Designing a minibinder for a clostridial (2Fe-2S)-binding protein

Target, a (2Fe-2S)-binding protein from Clostridia: MDYRELVCKCKQVTYEQIDNVIKTETDISDVVKVFEDVQAQTHCSTGCGGCHDKIMDFIADKLYER

Starting minibinder: SERFRRQIEELQRQVAMVDHELARRILENIVNTFMLHELLMRERSRESEAEIRKLERDLRDQIGVLRIILAKPFEDMRNQ

Co-folded model of the target and the binder:
Amino acid sequence: MDYRELVCKCKQVTYEQIDNVIKTETDISDVVKVFEDVQAQTHCSTGCGGCHDKIMDFIADKLYER
Amino acid sequence: SERFRRQIEELQRQVAMVDHELARRILENIVNTFMLHELLMRERSRESEAEIRKLERDLRDQIGVLRIILAKPFEDMRNQ
């Protein structure tokens, strides 16, 4: 996948930026905390609501890889 | 409440059929979130309404992620 692709056009957030947040998580089973950290650090999903499902799908994929 | 309980029971059966440590830990977090949700629902007040709504979102998000993980047959995909 192209990590330079935008997941959130409103806030100009790429998959790479989200992946960087996920890499810093120590407890990858804490899905709620992972999403909250992503939202806090990238500001995705705060301007429009359309990217939430995409972000959760990406989180699930990255958590499964580990 | 009853809808979440049925979904959690289904997920418990599915997780028991696979040896997935991550799936088991996510399910544990779902159960803990559900228990807190049920406590707040019994003591429902104006002060707890926002927290109840957050817990419901958290449940939906966690359940959604767990279902995606359980649908991923990585070993099967490689051999197909």
């Amino acid at each position: 996948m192209d990590y330079r692709e935008l997941v959130c056009k409103c806030k100009q957030v790429t998959y790479e930026q989200i992946d960087n947040v996920i890499k810093t998580e120590t407890d990858i089973s804490d899905v709620v905390k992972v999403f909250e950290d992503v939202q806090a650090q990238t500001h995705c999903s705060t301007g429009c609501g359309g990217c939430h499902d995409k972000i959760m799908d990406f989180i699930a994929d990255k958590l499964y890889e580990r | 409440s009853e809808r979440f309980r049925r979904q959690i029971e289904e997920l418990q059966r599915q997780v028991a059929m696979v040896d997935h440590e991550l799936a088991r830990r996510i399910l544990e977090n779902i159960v803990n979130t559900f228990m807190l949700h049920e406590l707040l629902m019994r003591e429902r007040s104006r002060e707890s309404e926002a927290e109840i709504r957050k817990l419901e979102r958290d449940l939906r998000d966690q359940i959604g992620v767990l279902r995606i993980i359980l649908a991923k047959p990585f070993e099967d995909m490689r051999n197909q």

All structures and binding outcomes here come from computation, and nothing was measured.

1. L22Y, Q62S and F74A together reduced predicted binding, so the starting design remained the running best. Y22 traded the target's I28 for R66, the short S62 only grazed target V31 and V32, and A74 lost the contact with target Y64. Trimming two side chains may have cost useful packing, but no mutation was isolated.

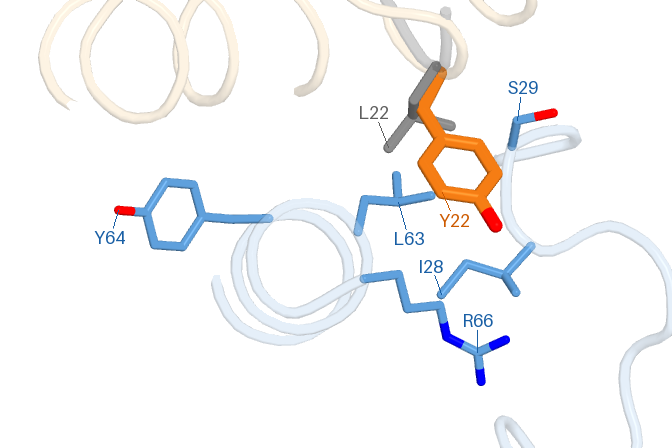
L22Y near target I28, S29, L63, Y64 and R66, with the old side chain gray, the new one orange and target residues blue. Throughout, dashed lines are the polar contacts of just the one model drawn; the discussion ignores those that don't recur across predictions.

2. R25K left predicted binding unchanged and was not kept. Lysine lay against target S29 as arginine had, suggesting that either long, positive side chain serves here. A new backbone hydrogen bond from binder P73 to target Y64 brought no evident benefit.

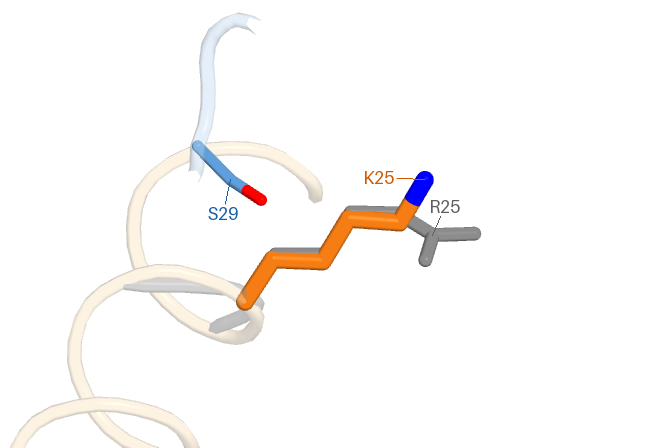
R25K beside target S29.

3. Computed binding went down with K54R, D58E and I69V, which were dropped. R54 lost the salt bridge to target E36, while E58 still held a negative charge near that glutamate. The smaller V69 shifted from target Y64 to A60 and L63. Binder L22 and R25 also left target S29, so the cause may have been spread across the interface.

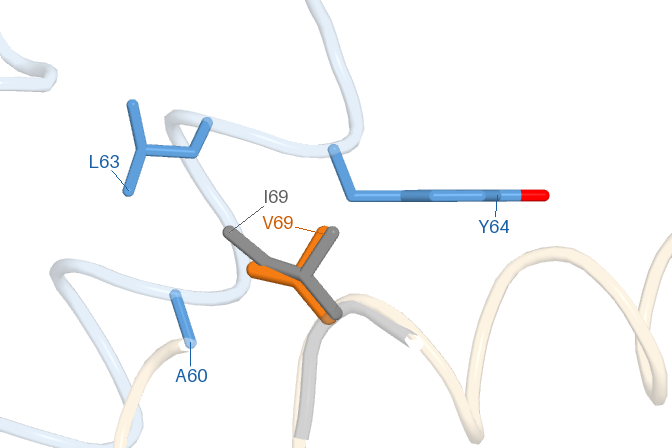
I69V with target A60, L63 and Y64.

4. N29L was predicted to destabilize the complex greatly and was discarded. The binder's N29, in helix 2, had formed a hydrogen bond to the backbone of target S29, and the variant could not be placed reliably on the target. Leucine is similar in size but has no polar side-chain group, so that bond was probably an important anchor.

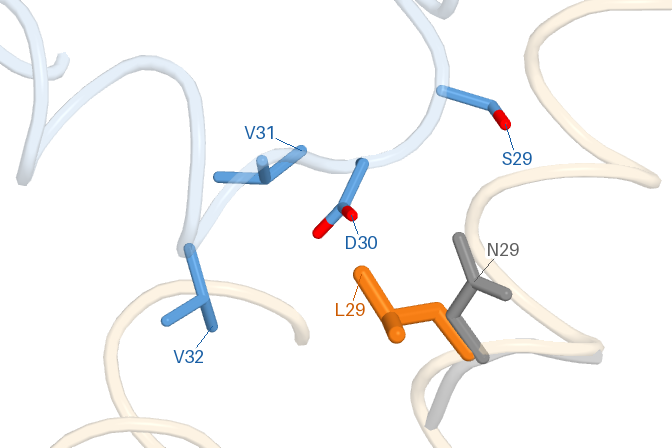
N29L laid onto the earlier design's pose, near target S29, D30, V31 and V32.

5. With H37Y, computed binding stayed about level, and the running best stood. Neither histidine nor tyrosine at this helix 2 position made lasting contact with the target, which probably explains the indifference.

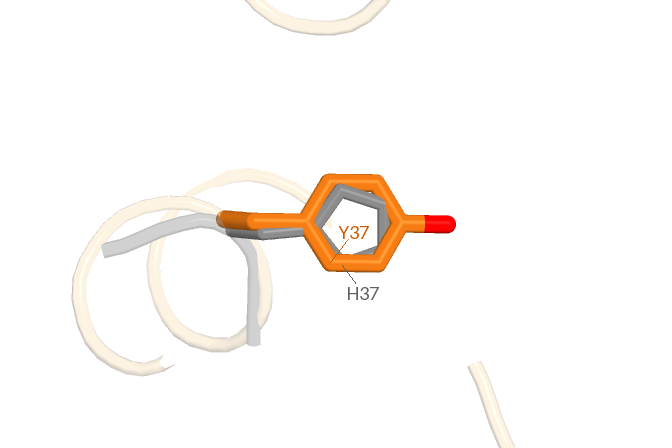
H37Y, with no target residue close enough to be drawn.

6. L22N greatly improved predicted binding and became the running best. Leucine, in helix 2, had rested against target I28, S29 and L63. Asparagine kept only L63 but added a hydrogen bond to its backbone, and binder H20 gained one to the backbone of target Y64. Binder V65 and I69 picked up target M56 and A60, respectively, while I26 and Q62 left target V31. Backbone groups near the end of a helix often lack partners, so satisfying them plausibly outweighed the lost packing.

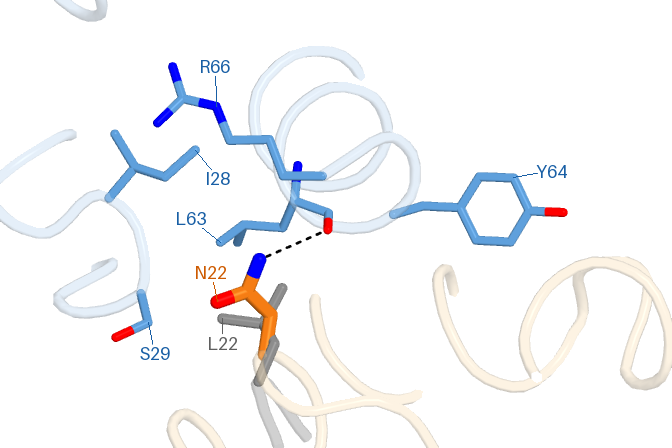
L22N among target I28, S29, L63, Y64 and R66.

7. Combining N22L, D61S and I68M sharply reduced predicted binding, and the variant was set aside. No dependable bound arrangement emerged. The reversion removed the amide that bonded to the backbone of target L63. Binder D61 had hydrogen bonded to target H52, and I68 had touched target D57 and A60. Undoing L22N probably hurt, though the other mutations may have contributed.

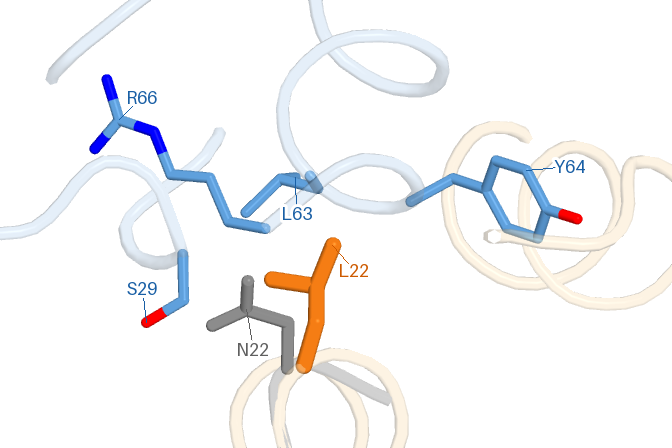
N22L laid onto the earlier design's pose, with target S29, L63, Y64 and R66.

8. K54F, I69L and D76N made little difference to computed binding and were not carried forward. F54 gave up the salt bridge to target E36, and L69 kept target L63 and Y64 but not A60. N76 lost a marginal contact with Y64. The salt bridge therefore looked dispensable, unless another change offset its loss.

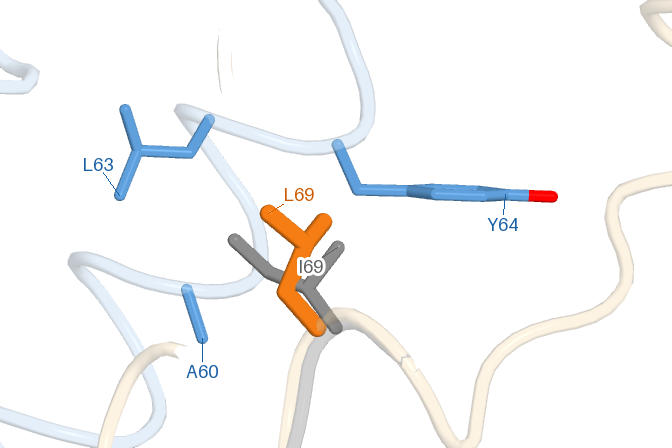
I69L beside target A60, L63 and Y64.

9. For N22V, I26F and P73K, computed binding went down steeply, leaving the running best in place. V22 could not hydrogen bond through its side chain and scarcely reached target L63, and binder H20 lost its bond to the backbone of target Y64. F26 added contact with target V31, while K73, like proline, only brushed Y64. Losing both hydrogen bonds is a plausible cause, though none of the mutations was tested alone.

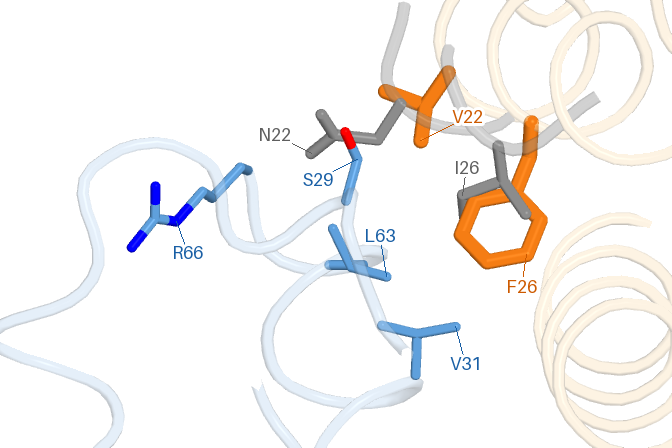
I26F and N22V with target S29, V31, L63 and R66.

10. The variant carrying K54R, D61L and I69F was predicted to destabilize the complex and was not adopted. R54 kept the salt bridge to target E36 this time, and F69 touched target L63 and Y64 but lost A60. Binder L61 spread over target V31, V32, F35 and M56, giving up aspartate's hydrogen bond to H52. The wider hydrophobic contact may not have repaid the loss of that bond.

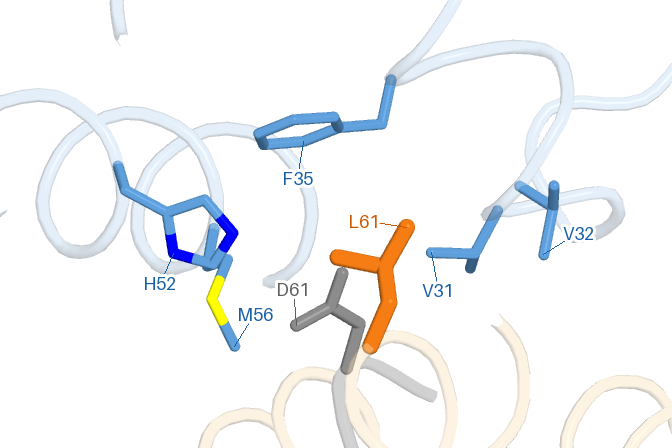
Binder D61L among target V31, V32, F35, H52 and M56.

11. Predicted binding was reduced by I68R, so isoleucine stayed. Arginine preserved the helix 3 contacts with target D57 and A60 and added salt bridges to the target's D57 and D61, but binder H20 lost its hydrogen bond to target Y64. Surface salt bridges compete with water and often yield little, and these may have come at the cost of a better fit elsewhere.

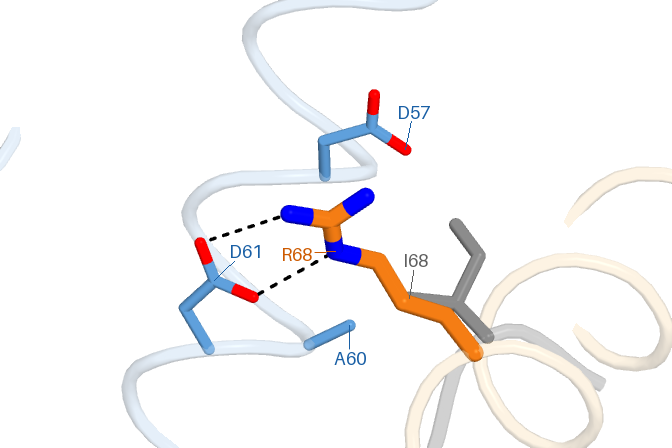
I68R with target D57, A60 and D61.

12. K54L, V65T and D76M sent computed binding far down and were discarded. The model found no convincing placement for this binder. V65 had sat against the target's nonpolar V31, M56 and A60, where threonine would introduce a hydroxyl. That is the likeliest cause, since positions 54 and 76 had tolerated other replacements in variant 8, but it remains an inference.

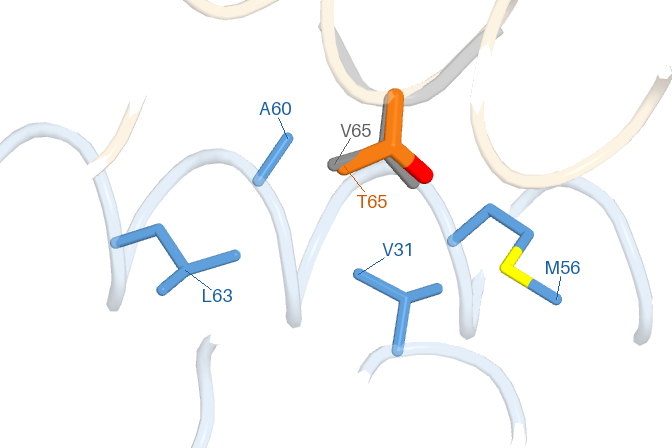
V65T laid onto the earlier design's pose, near target V31, M56, A60 and L63.

13. R25E, V65L and K72G were predicted to destabilize the complex severely, and the running best held. Again the bound arrangement was uncertain. E25 reversed a charge beside target S29, L65 added bulk where valine had fitted, and G72 removed the side chain that met the target's D61 and Y64. Any of these could have been responsible.

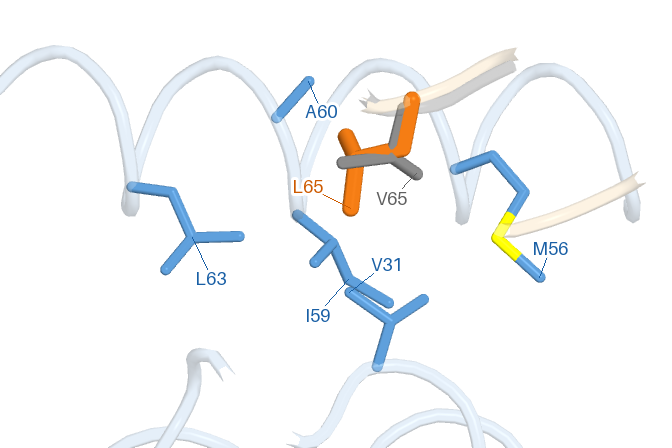
V65L laid onto the earlier design's pose, with target V31, M56, I59, A60 and L63.

14. Predicted binding fell a long way with H20L, Q62M and K72L, and none was kept. In the binder's loops, L20 lost both the packing and the hydrogen bond with target Y64, while L72 still touched Y64 but lost the salt bridge to target D61. M62 met target V32 as glutamine had, which points to the loop mutations as the likelier causes.

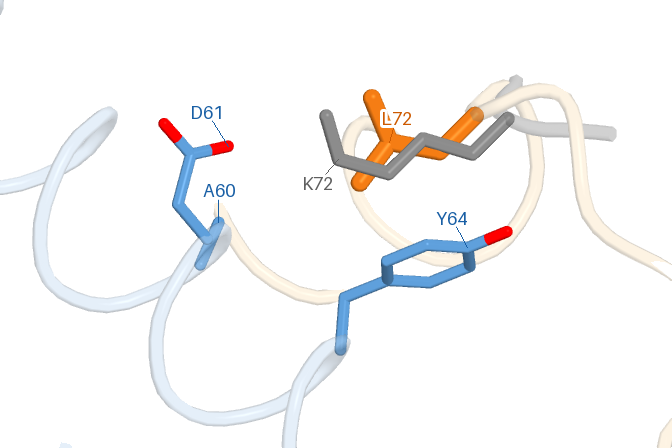
K72L beside target A60, D61 and Y64.

15. D58E left computed binding essentially where it was, and aspartate was retained. Glutamate likewise rested on target V32 with its negative charge near target E36. The salt bridge from binder K54 to E36 disappeared, further suggesting that it contributed little.

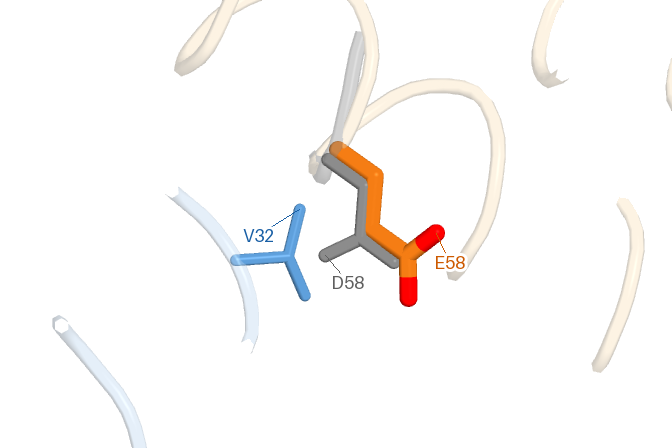
D58E next to target V32.

16. Computed binding went up with E2D, I26L and M35L, and this variant became the running best. In helix 2, L26 settled against target V31, whereas isoleucine had touched S29 and L63. Binder R25 also left target S29. Positions 2 and 35 had no lasting target contact before or after, so a better hydrophobic fit at 26 is plausible, although indirect effects of the other two cannot be excluded.

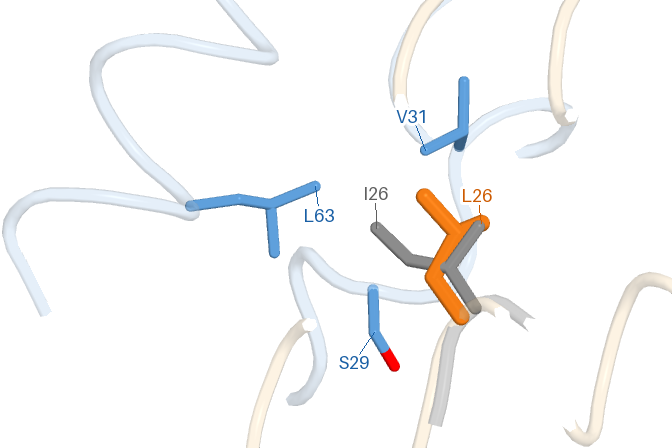
I26L with target S29, V31 and L63.

17. K72Y reduced predicted binding and was dropped. Tyrosine still touched the target's D61 and Y64, but a neutral hydrogen bond to D61 replaced the salt bridge, and binder I69 lost contact with Y64. Lysine's charge and slender shape may both suit this spot better than a ring.

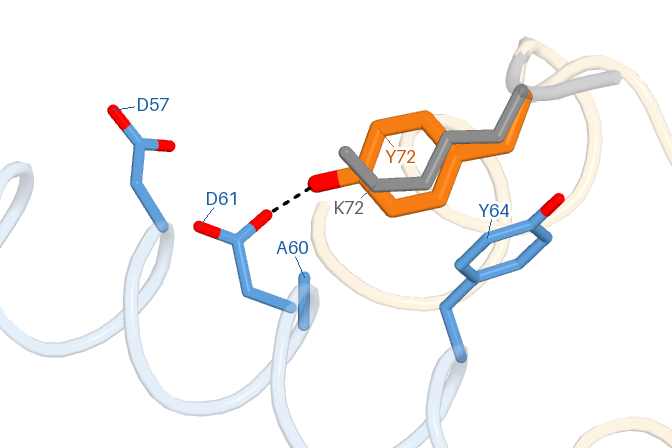
K72Y near target D57, A60, D61 and Y64.

18. With K72N, computed binding went down markedly, and lysine was again retained. The short, neutral asparagine lost target D61, although it touched target Y64 and bonded to it through its own backbone. Binder E75 also reached Y64, but H20 and P73 lost their hydrogen bonds to that residue, and I69 left target A60. Lysine probably both paired with D61 and helped position its loop.

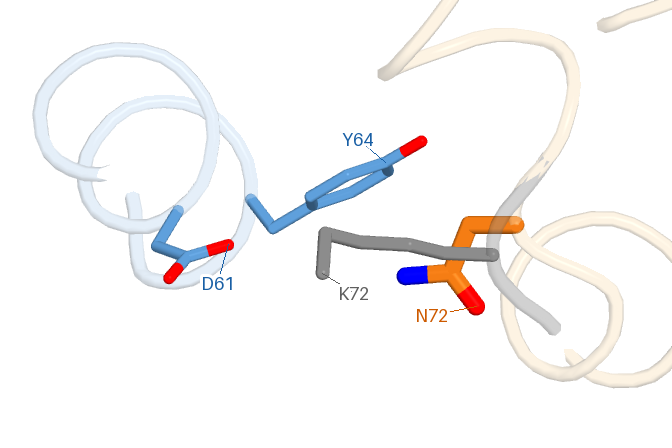
K72N with target D61 and Y64.

The best design overall was variant 16, carrying E2D, L22N, I26L and M35L. Its predicted binding was far better than that of the starting design, and its interface was modelled with confidence.

Final sequence: SDRFRRQIEELQRQVAMVDHENARRLLENIVNTFLLHELLMRERSRESEAEIRKLERDLRDQIGVLRIILAKPFEDMRNQ

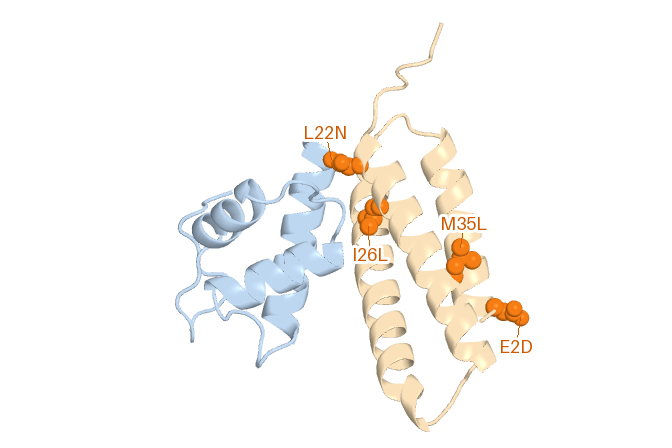
The whole final complex, with the target pale blue, the binder pale orange and side chains that differ from the start as orange spheres.

For this target, the predictions favor polar side chains that hydrogen bond to its backbone: binder N29 to target S29, N22 to L63 and H20 to Y64. Single mutations support the two asparagines most directly. Between these anchors, they favor aliphatic packing, with binder L26 on target V31, V65 on V31, M56 and A60, and I68 and I69 around A60. Valine at 65 and aspartate at 61, which bonds to target H52, look worth keeping, though both were changed only alongside other positions. At binder position 72, lysine is favored for reaching the target's D61 while lying against Y64.

The predictions argue against hydrophobic replacements for the anchors, neutral residues at 72 and arginine at 68. Binder positions 25, 37 and 58 accepted the single replacements tried, and the salt bridge from 54 appeared optional. New contacts alone were a poor guide, since several variants gained them while losing an existing hydrogen bond, and their computed binding went down.